The starting design is a 64-residue minibinder, modelled against a serine aminopeptidase S33 domain-containing protein from Serpula lacrymans var. lacrymans.

Target sequence: MKTPTCYRRVDAHIPSATLGWNLSAWCYLPSDGSNASPVIIMGHGLSCTKAMQLEPFAKVFAAAGYACIVFDYRRWGNSDGTPRHCVSSKEQVEDYTSVVTYCKTSHEFNRRPIVLWGFSAAGAHCLTLAAEVTFPMSWARIF

Starting design: MEEFELNGAKITIEKEDGVINIIIQDGDIYMILVFIYEPIEDEEDFVKEVSKIQKKFLKEIENQ

Backbone model:
Amino acid sequence: MKTPTCYRRVDAHIPSATLGWNLSAWCYLPSDGSNASPVIIMGHGLSCTKAMQLEPFAKVFAAAGYACIVFDYRRWGNSDGTPRHCVSSKEQVEDYTSVVTYCKTSHEFNRRPIVLWGFSAAGAHCLTLAAEVTFPMSWARIF
Amino acid sequence: MEEFELNGAKITIEKEDGVINIIIQDGDIYMILVFIYEPIEDEEDFVKEVSKIQKKFLKEIENQ
Repeated sequence: MKTPTCYRRVDAHIPSATLGWNLSAWCYLPSDGSNASPVIIMGHGLSCTKAMQLEPFAKVFAAAGYACIVFDYRRWGNSDGTPRHCVSSKEQVEDYTSVVTYCKTSHEFNRRPIVLWGFSAAGAHCLTLAAEVTFPMSWARIF
Repeated sequence: MEEFELNGAKITIEKEDGVINIIIQDGDIYMILVFIYEPIEDEEDFVKEVSKIQKKFLKEIENQ
């Protein structure tokens, strides 16, 4: 028998690398309030809707007590940016970086371990971020 | 399921039912990467089965 944790979904607007353009995000916040639990950062892939690809996983993780942040890249979904629906891997990696910064500077998240979660193309963004921003020399040798 | 280290990073690869889960821990960085190599027939079952392994890993992080 499952005993799921209560959680709430709230909207967040996260500053992007483009001044004046915010990323639209859904934050899934479990009620237990543990600062030891990871926060999971989830970006969408190229060909799926955010709700079909990311939200089902976010709900499962939130019910298990893990905080989740699901965001749209610039120019996609509810995030700012024009022209719409342009694909730029560099901009999308920057958007992951913006969400990581948001977690590190938010009282809600800044003590939690950060888990980068990537599906398909977003998985490549997570690897790129880890190699370029946090531990560039170590990850460069792996690739 | 395979586990190994590469240049200080702990890597776990699980390949099952048309899905690859790659779990990476490198110091304070944790990643869960999901790749599909076969068509998914039932998205609800996909989410349920794939998340089981991921939740086990998330629990391990929490207990550190």

The binder's fourth strand pairs with a target strand, its Y30, I32 and V34 making backbone hydrogen bonds to the target's L116, G118 and S120. Alongside, binder M31 and L33 reach a target helix around C126. The binder's own helix, from F46 to E62, covers a mostly nonpolar target patch that includes F57, V60, F61 and Y66.

Every structure and outcome here comes from computer prediction rather than laboratory measurement. Each round alters the best design so far and is compared with it.

## Round 1: S51K

Binder S51 rests against the target's F57. What happens when this small helix residue becomes lysine?

The variant underperforms badly in silico and is dropped. No reliable binding arrangement emerges, perhaps because a long, charged side chain fits poorly against this aromatic surface.

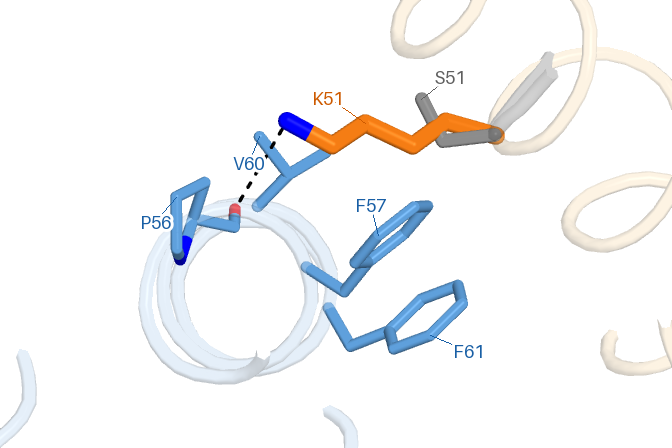
S51K near target P56, F57, V60 and F61, with the old side chain gray, the new one orange and target residues blue. Only one of the repeated predictions is pictured each time, with dashes for its possible hydrogen bonds; only those that persist from model to model count as bonds in the text.

## Round 2: N7D

N7, in a binder loop, only grazes target R141 and I142. Does a negative charge here matter?

Predicted binding is essentially unchanged, so N7 stays. D7 forms a salt bridge with target R141 and touches S138, while binder F46 loses contact with target F119. A salt bridge at the rim may gain little over contact with water.

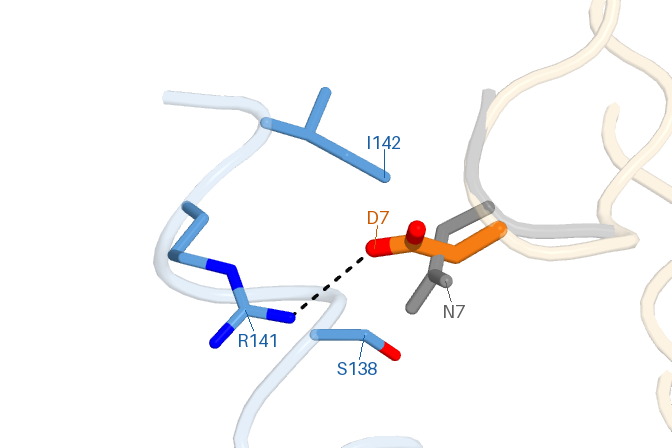
N7D with target S138, R141 and I142.

## Round 3: I29L and L58E

Binder I29 lies against target T134 and F135, and binder L58 nestles among target P38, I40, F61, Y66 and V115. How does the design take these substitutions together?

They are predicted to impair binding severely, leave no dependable pose, and are discarded. Burying glutamate in a nonpolar pocket is the likelier cause, although this round cannot separate the two.

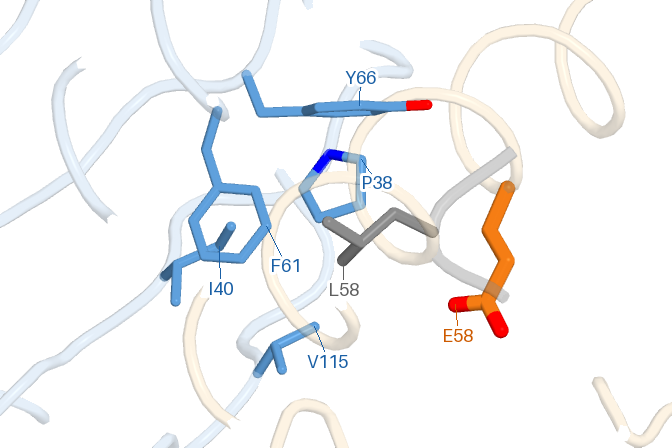
L58E, laid onto the earlier design's pose, with target P38, I40, F61, Y66 and V115.

## Round 4: Q54N

Q54, on the binder helix, touches target F61 and hydrogen bonds to W117. What does shortening it by one carbon do?

The variant outperforms the starting design by a wide margin in silico and becomes the best design so far. N54 keeps both interactions, and binder S51 now meets target V60. The shorter amide may let the helix settle more comfortably while preserving the hydrogen bond.

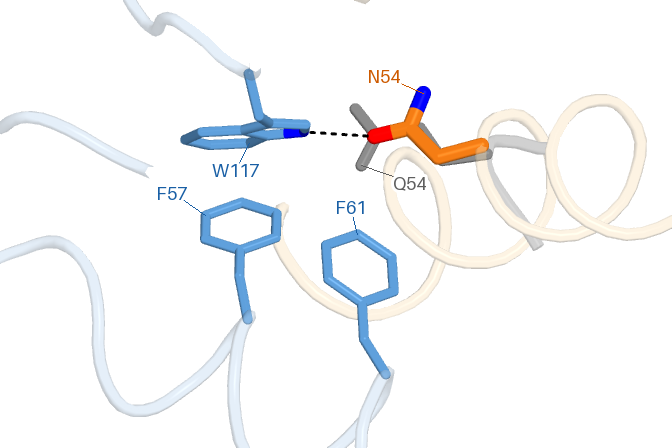
Q54N with target F57, F61 and W117.

## Round 5: S51K

With N54 in place, binder S51 sits against target V60. How does lysine fare in this setting?

It is predicted to impair binding greatly, and serine stays. K51 still touches V60 but comes close to the target's positively charged K2. Binder K55 loses target V60 and F61, and binder E62 shifts its hydrogen bond from target Y66 to S37. Both bulk and charge repulsion could be unsettling the helix.

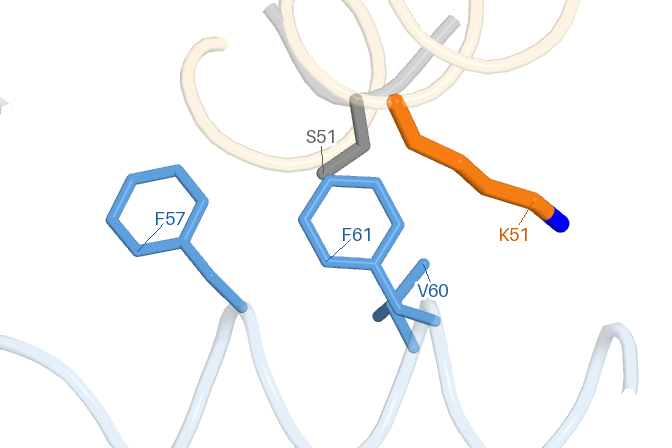
S51K with target F57, V60 and F61.

## Round 6: E43I

E43, early in the binder helix, makes only glancing contact with target M52. What follows from making it hydrophobic?

The variant falls far behind in silico, with no trustworthy pose, and is set aside. So faint a contact does not explain this. Glutamate may help stabilize the start of the helix, a role for which isoleucine is poorly suited.

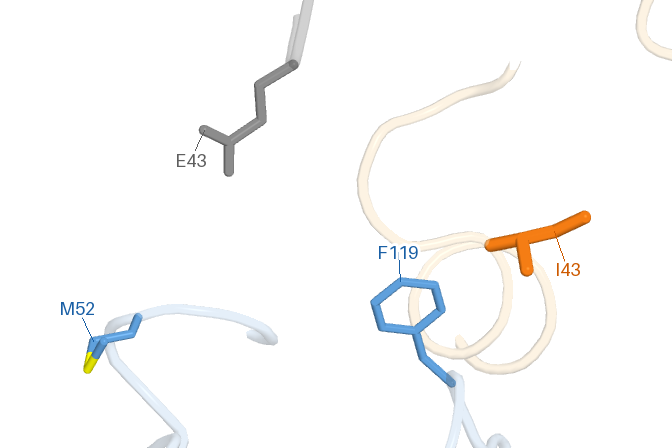
E43I, laid onto the earlier design's pose, with target M52 and F119.

## Round 7: D26R

D26, on the binder's third strand, brushes target T134. Does reversing its charge make a difference?

The two designs perform about equally in silico, and D26 remains. Arginine also just skims T134, which suggests that charge matters little at this edge.

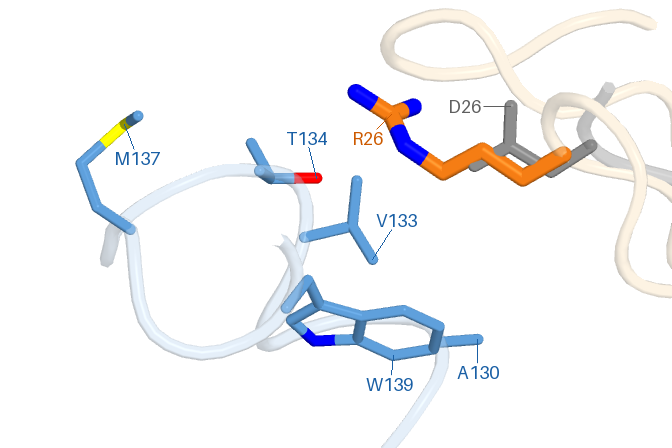
D26R with target A130, V133, T134, M137 and W139.

## Round 8: M31V and K55L

Binder M31 reaches target L116, C126, L129 and A130, while binder K55 lies across target V60 and F61. What comes of valine and leucine in their places?

The pair underperforms in silico and is not kept. V31 touches only L116, and L55 contacts F61 and Y66 but not V60. Binder L33 also loses target C126, and binder F35 loses G123. Looser packing against that target helix may be responsible, but neither substitution can be singled out.

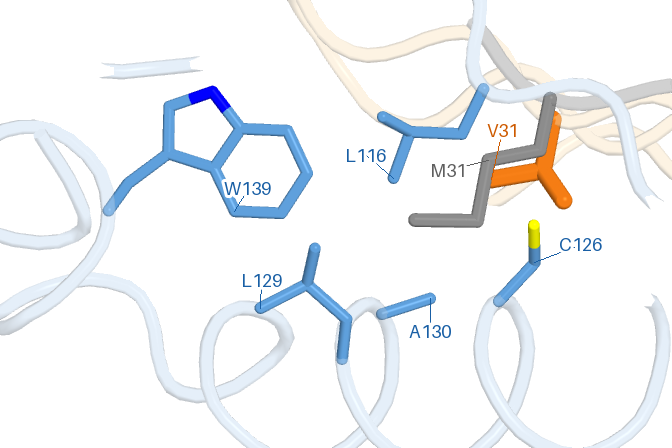
M31V with target L116, C126, L129, A130 and W139.

## Round 9: D26K and F35I

Binder D26 is at the fringe near target T134, and binder F35 presses against target S120 and G123. How do lysine and isoleucine compare?

Together they are predicted to impair binding, so neither is adopted. K26 rests on T134 and hydrogen bonds to its backbone, but I35 finds no lasting contact. Since arginine at 26 makes little difference, loss of the aromatic ring is the more plausible cause.

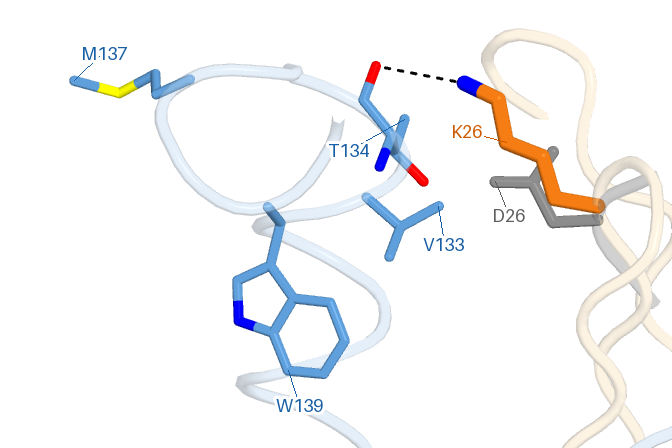
D26K with target V133, T134, M137 and W139.

## Round 10: N54V

Binder N54 contacts target F61 and hydrogen bonds to W117. What if a nonpolar residue of similar size takes over?

Valine underperforms asparagine in silico, and N54 is retained. The binder adopts a different pose, in which V54 has no consistent target contact. Valine cannot make the side-chain hydrogen bond, which may help hold the helix in position.

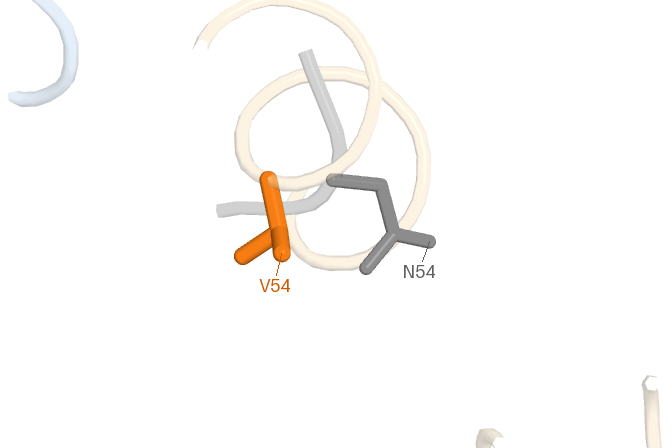
N54V, with the old binder laid onto the new pose and no target residue close enough to be drawn.

## Round 11: L33A

L33, on the binder's pairing strand, meets target G123, C126 and L127. What is the effect of trimming it to alanine?

L33A is predicted to improve binding and joins Q54N in the best design so far. A33 still touches G123 and L127. Binder M31 loses target C126, but binder I22 and F35 now reach L127. The smaller side chain probably makes room for its neighbors to close around that target leucine.

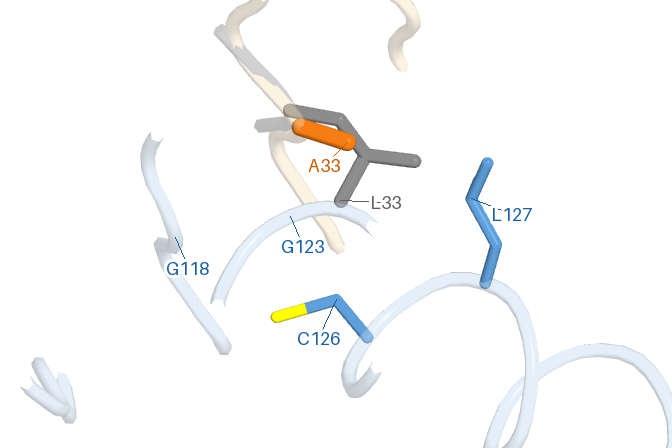
L33A with target G118, G123, C126 and L127.

## Round 12: S51V and N54M

Binder S51 adjoins target V60, and binder N54 engages target F61 and W117. How does the helix respond when both turn nonpolar?

The variant underperforms heavily in silico and goes no further. The pose changes, with V51 making no steady contact and M54 lying on target F57. As in round 10, losing the hydrogen bond to W117 may matter, though valine at 51 could contribute too.

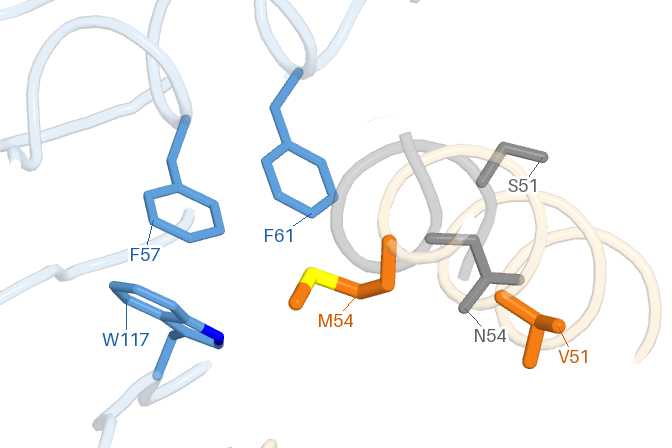
N54M and S51V, with the old binder laid onto the new pose, near target F57, F61 and W117.

## Round 13: D26R

In the best design so far, binder D26 hydrogen bonds to target T134. What does arginine do here now?

Predicted binding hardly moves, and aspartate is kept. R26 gives up the hydrogen bond and merely grazes T134, so that bond appears to contribute little.

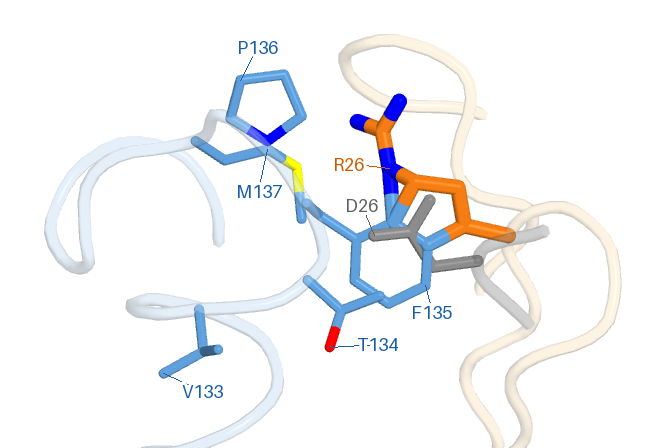
D26R with target V133, T134, F135, P136 and M137.

## Round 14: I29L

Binder I29 now makes only light contact with target I114. What does leucine do on its own?

It performs on a par with isoleucine in silico and is not carried forward. L29 lightly touches target L116, while binder M31 regains target C126 and binder L58 gains P38. This tolerance further implicates L58E in round 3, although the surrounding design has changed since.

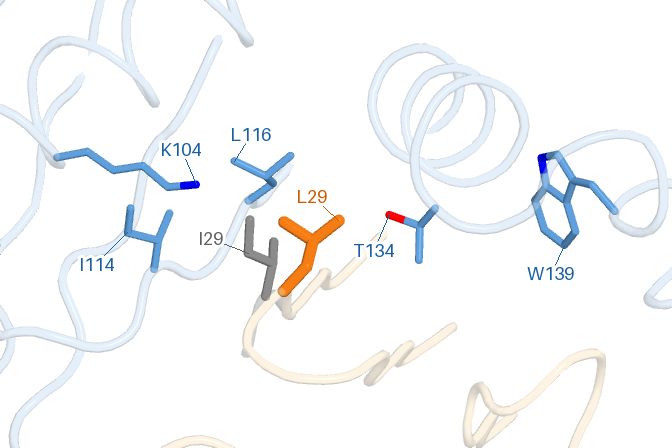
I29L with target K104, I114, L116, T134 and W139.

## Round 15: V47Y

V47, on the binder helix, sits against target P56 and F57. How does a large aromatic side chain fare there?

Tyrosine is predicted to impair binding sharply, so valine stays. Y47 touches the same residues, which leaves the drop unexplained by contacts alone. The ring may be too bulky for the helix to seat well.

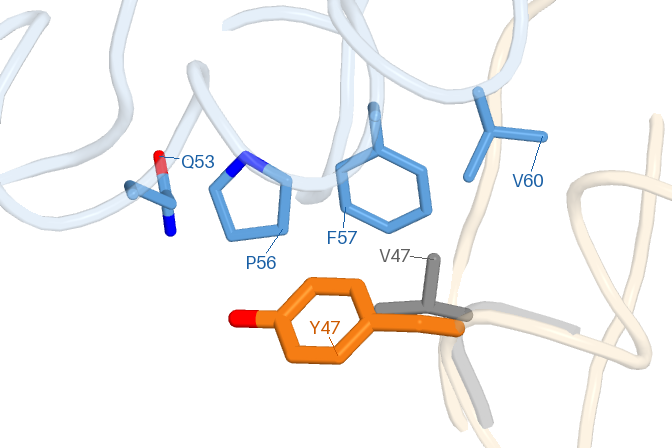
V47Y with target Q53, P56, F57 and V60.

## Round 16: I23L and M31V

Binder I23 has no regular contact with the target, whereas binder M31 touches target L116, L129 and A130. What does this pair of substitutions bring?

The variant outperforms the best design so far in silico and replaces it, so both are kept. L23 also stays off the target, V31 contacts target L116 and C126, and binder L58 gains target P38. Valine suits strands and may fit better beside A33 than beside the L33 of round 8. L23 could instead act through the binder's fold, so the credit cannot be assigned.

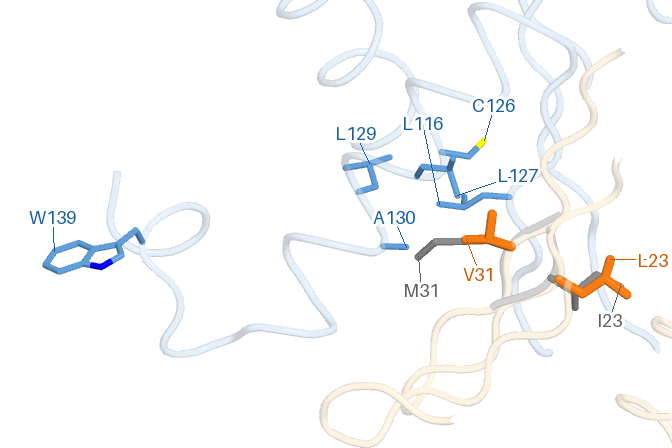
M31V and I23L, with target L116, C126, L127, L129, A130 and W139.

## Round 17: F46Y

Binder F46 nestles against target F57 and F119. Does adding a hydroxyl to its ring matter?

The substitution is predicted to impair binding and is left out. Y46 keeps both aromatic neighbors, but binder S51 loses target V60. The polar hydroxyl may sit poorly in this cluster and nudge the helix.

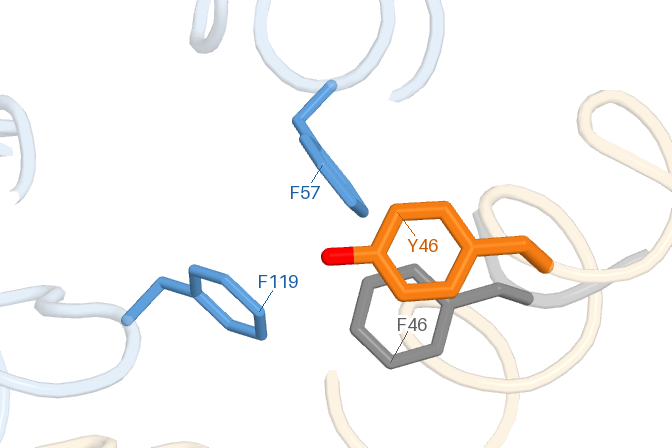
F46Y with target F57 and F119.

## Round 18: V34L and V47E

Binder V34 contacts target W117 and F119, with backbone hydrogen bonds to G118 and S120, and binder V47 touches target P56 and F57. What happens with leucine and glutamate?

This combination underperforms in silico and is not retained. Both positions keep their contacts, and binder I61 gains target V115. However, binder I22 loses target L127, and the hydrogen bonds from binder N7 and Y30 to the backbone of target T134 and I114, respectively, disappear. Either added bulk on the strand or charge on a nonpolar patch could be the cause.

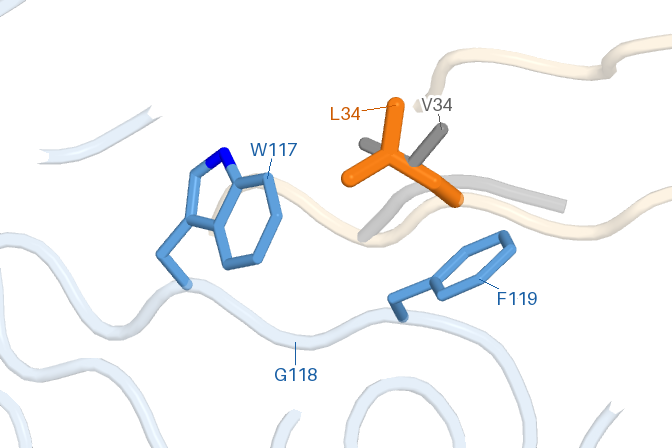
V34L with target W117, G118 and F119.

## Round 19: F35H

Binder F35 covers target S120, G123 and L127. How does a smaller, more polar ring compare?

Histidine is predicted to impair binding, and F35 stays. H35 makes no stable contact. Binder I24 replaces I22 against target L127 and binder E62 gains target P38, but binder N7 loses its hydrogen bond to target T134 and binder Y30 loses P113. Taken with round 9, this suggests a need for a large nonpolar ring.

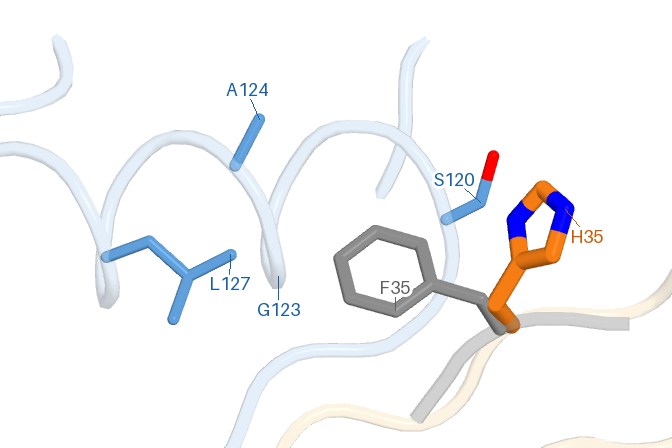
F35H with target S120, G123, A124 and L127.

## The best design and what this target wants

The best design overall comes from round 16 and carries I23L, M31V, L33A and Q54N. It far outperforms the starting design in silico, and its interface is predicted with confidence.

Final design: MEEFELNGAKITIEKEDGVINILIQDGDIYVIAVFIYEPIEDEEDFVKEVSKINKKFLKEIENQ

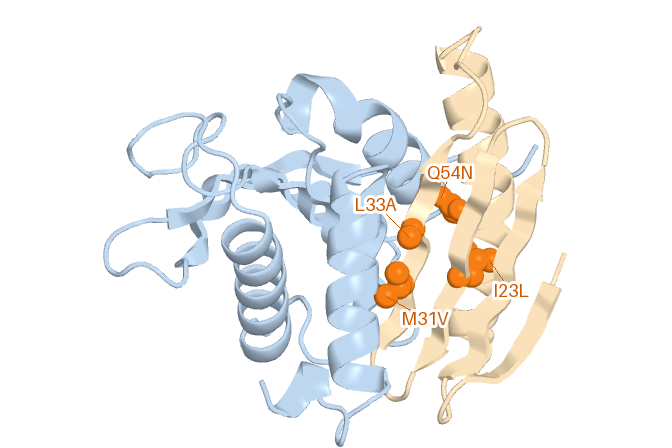
The final complex, with the target pale blue, the binder pale orange and the side chains that differ from the start as orange spheres.

The predictions favor a binder strand whose Y30, I32 and V34 pair with the target backbone from I114 to S120. Facing the target helix around L127, they favor a small alanine at binder position 33 and phenylalanine at 35. Valine at 31 does well in the company of A33 and L23.

On the binder helix, they favor nonpolar F46 and compact V47 against target F57, a small serine at 51, and leucine at 58 in the pocket around target F61 and Y66. Position 54 does best with a short amide that hydrogen bonds to target W117. Glutamate at 43 also seems worth keeping, despite its scant contact.

The predictions argue against lysine at binder position 51, tyrosine at 46 or 47, nonpolar replacements at 54 and, less directly, charge at 58. The substitutions tried alone at the peripheral positions 7, 26 and 29 change little, so a close fit along the strand and helix appears to matter more than added contacts at the rim.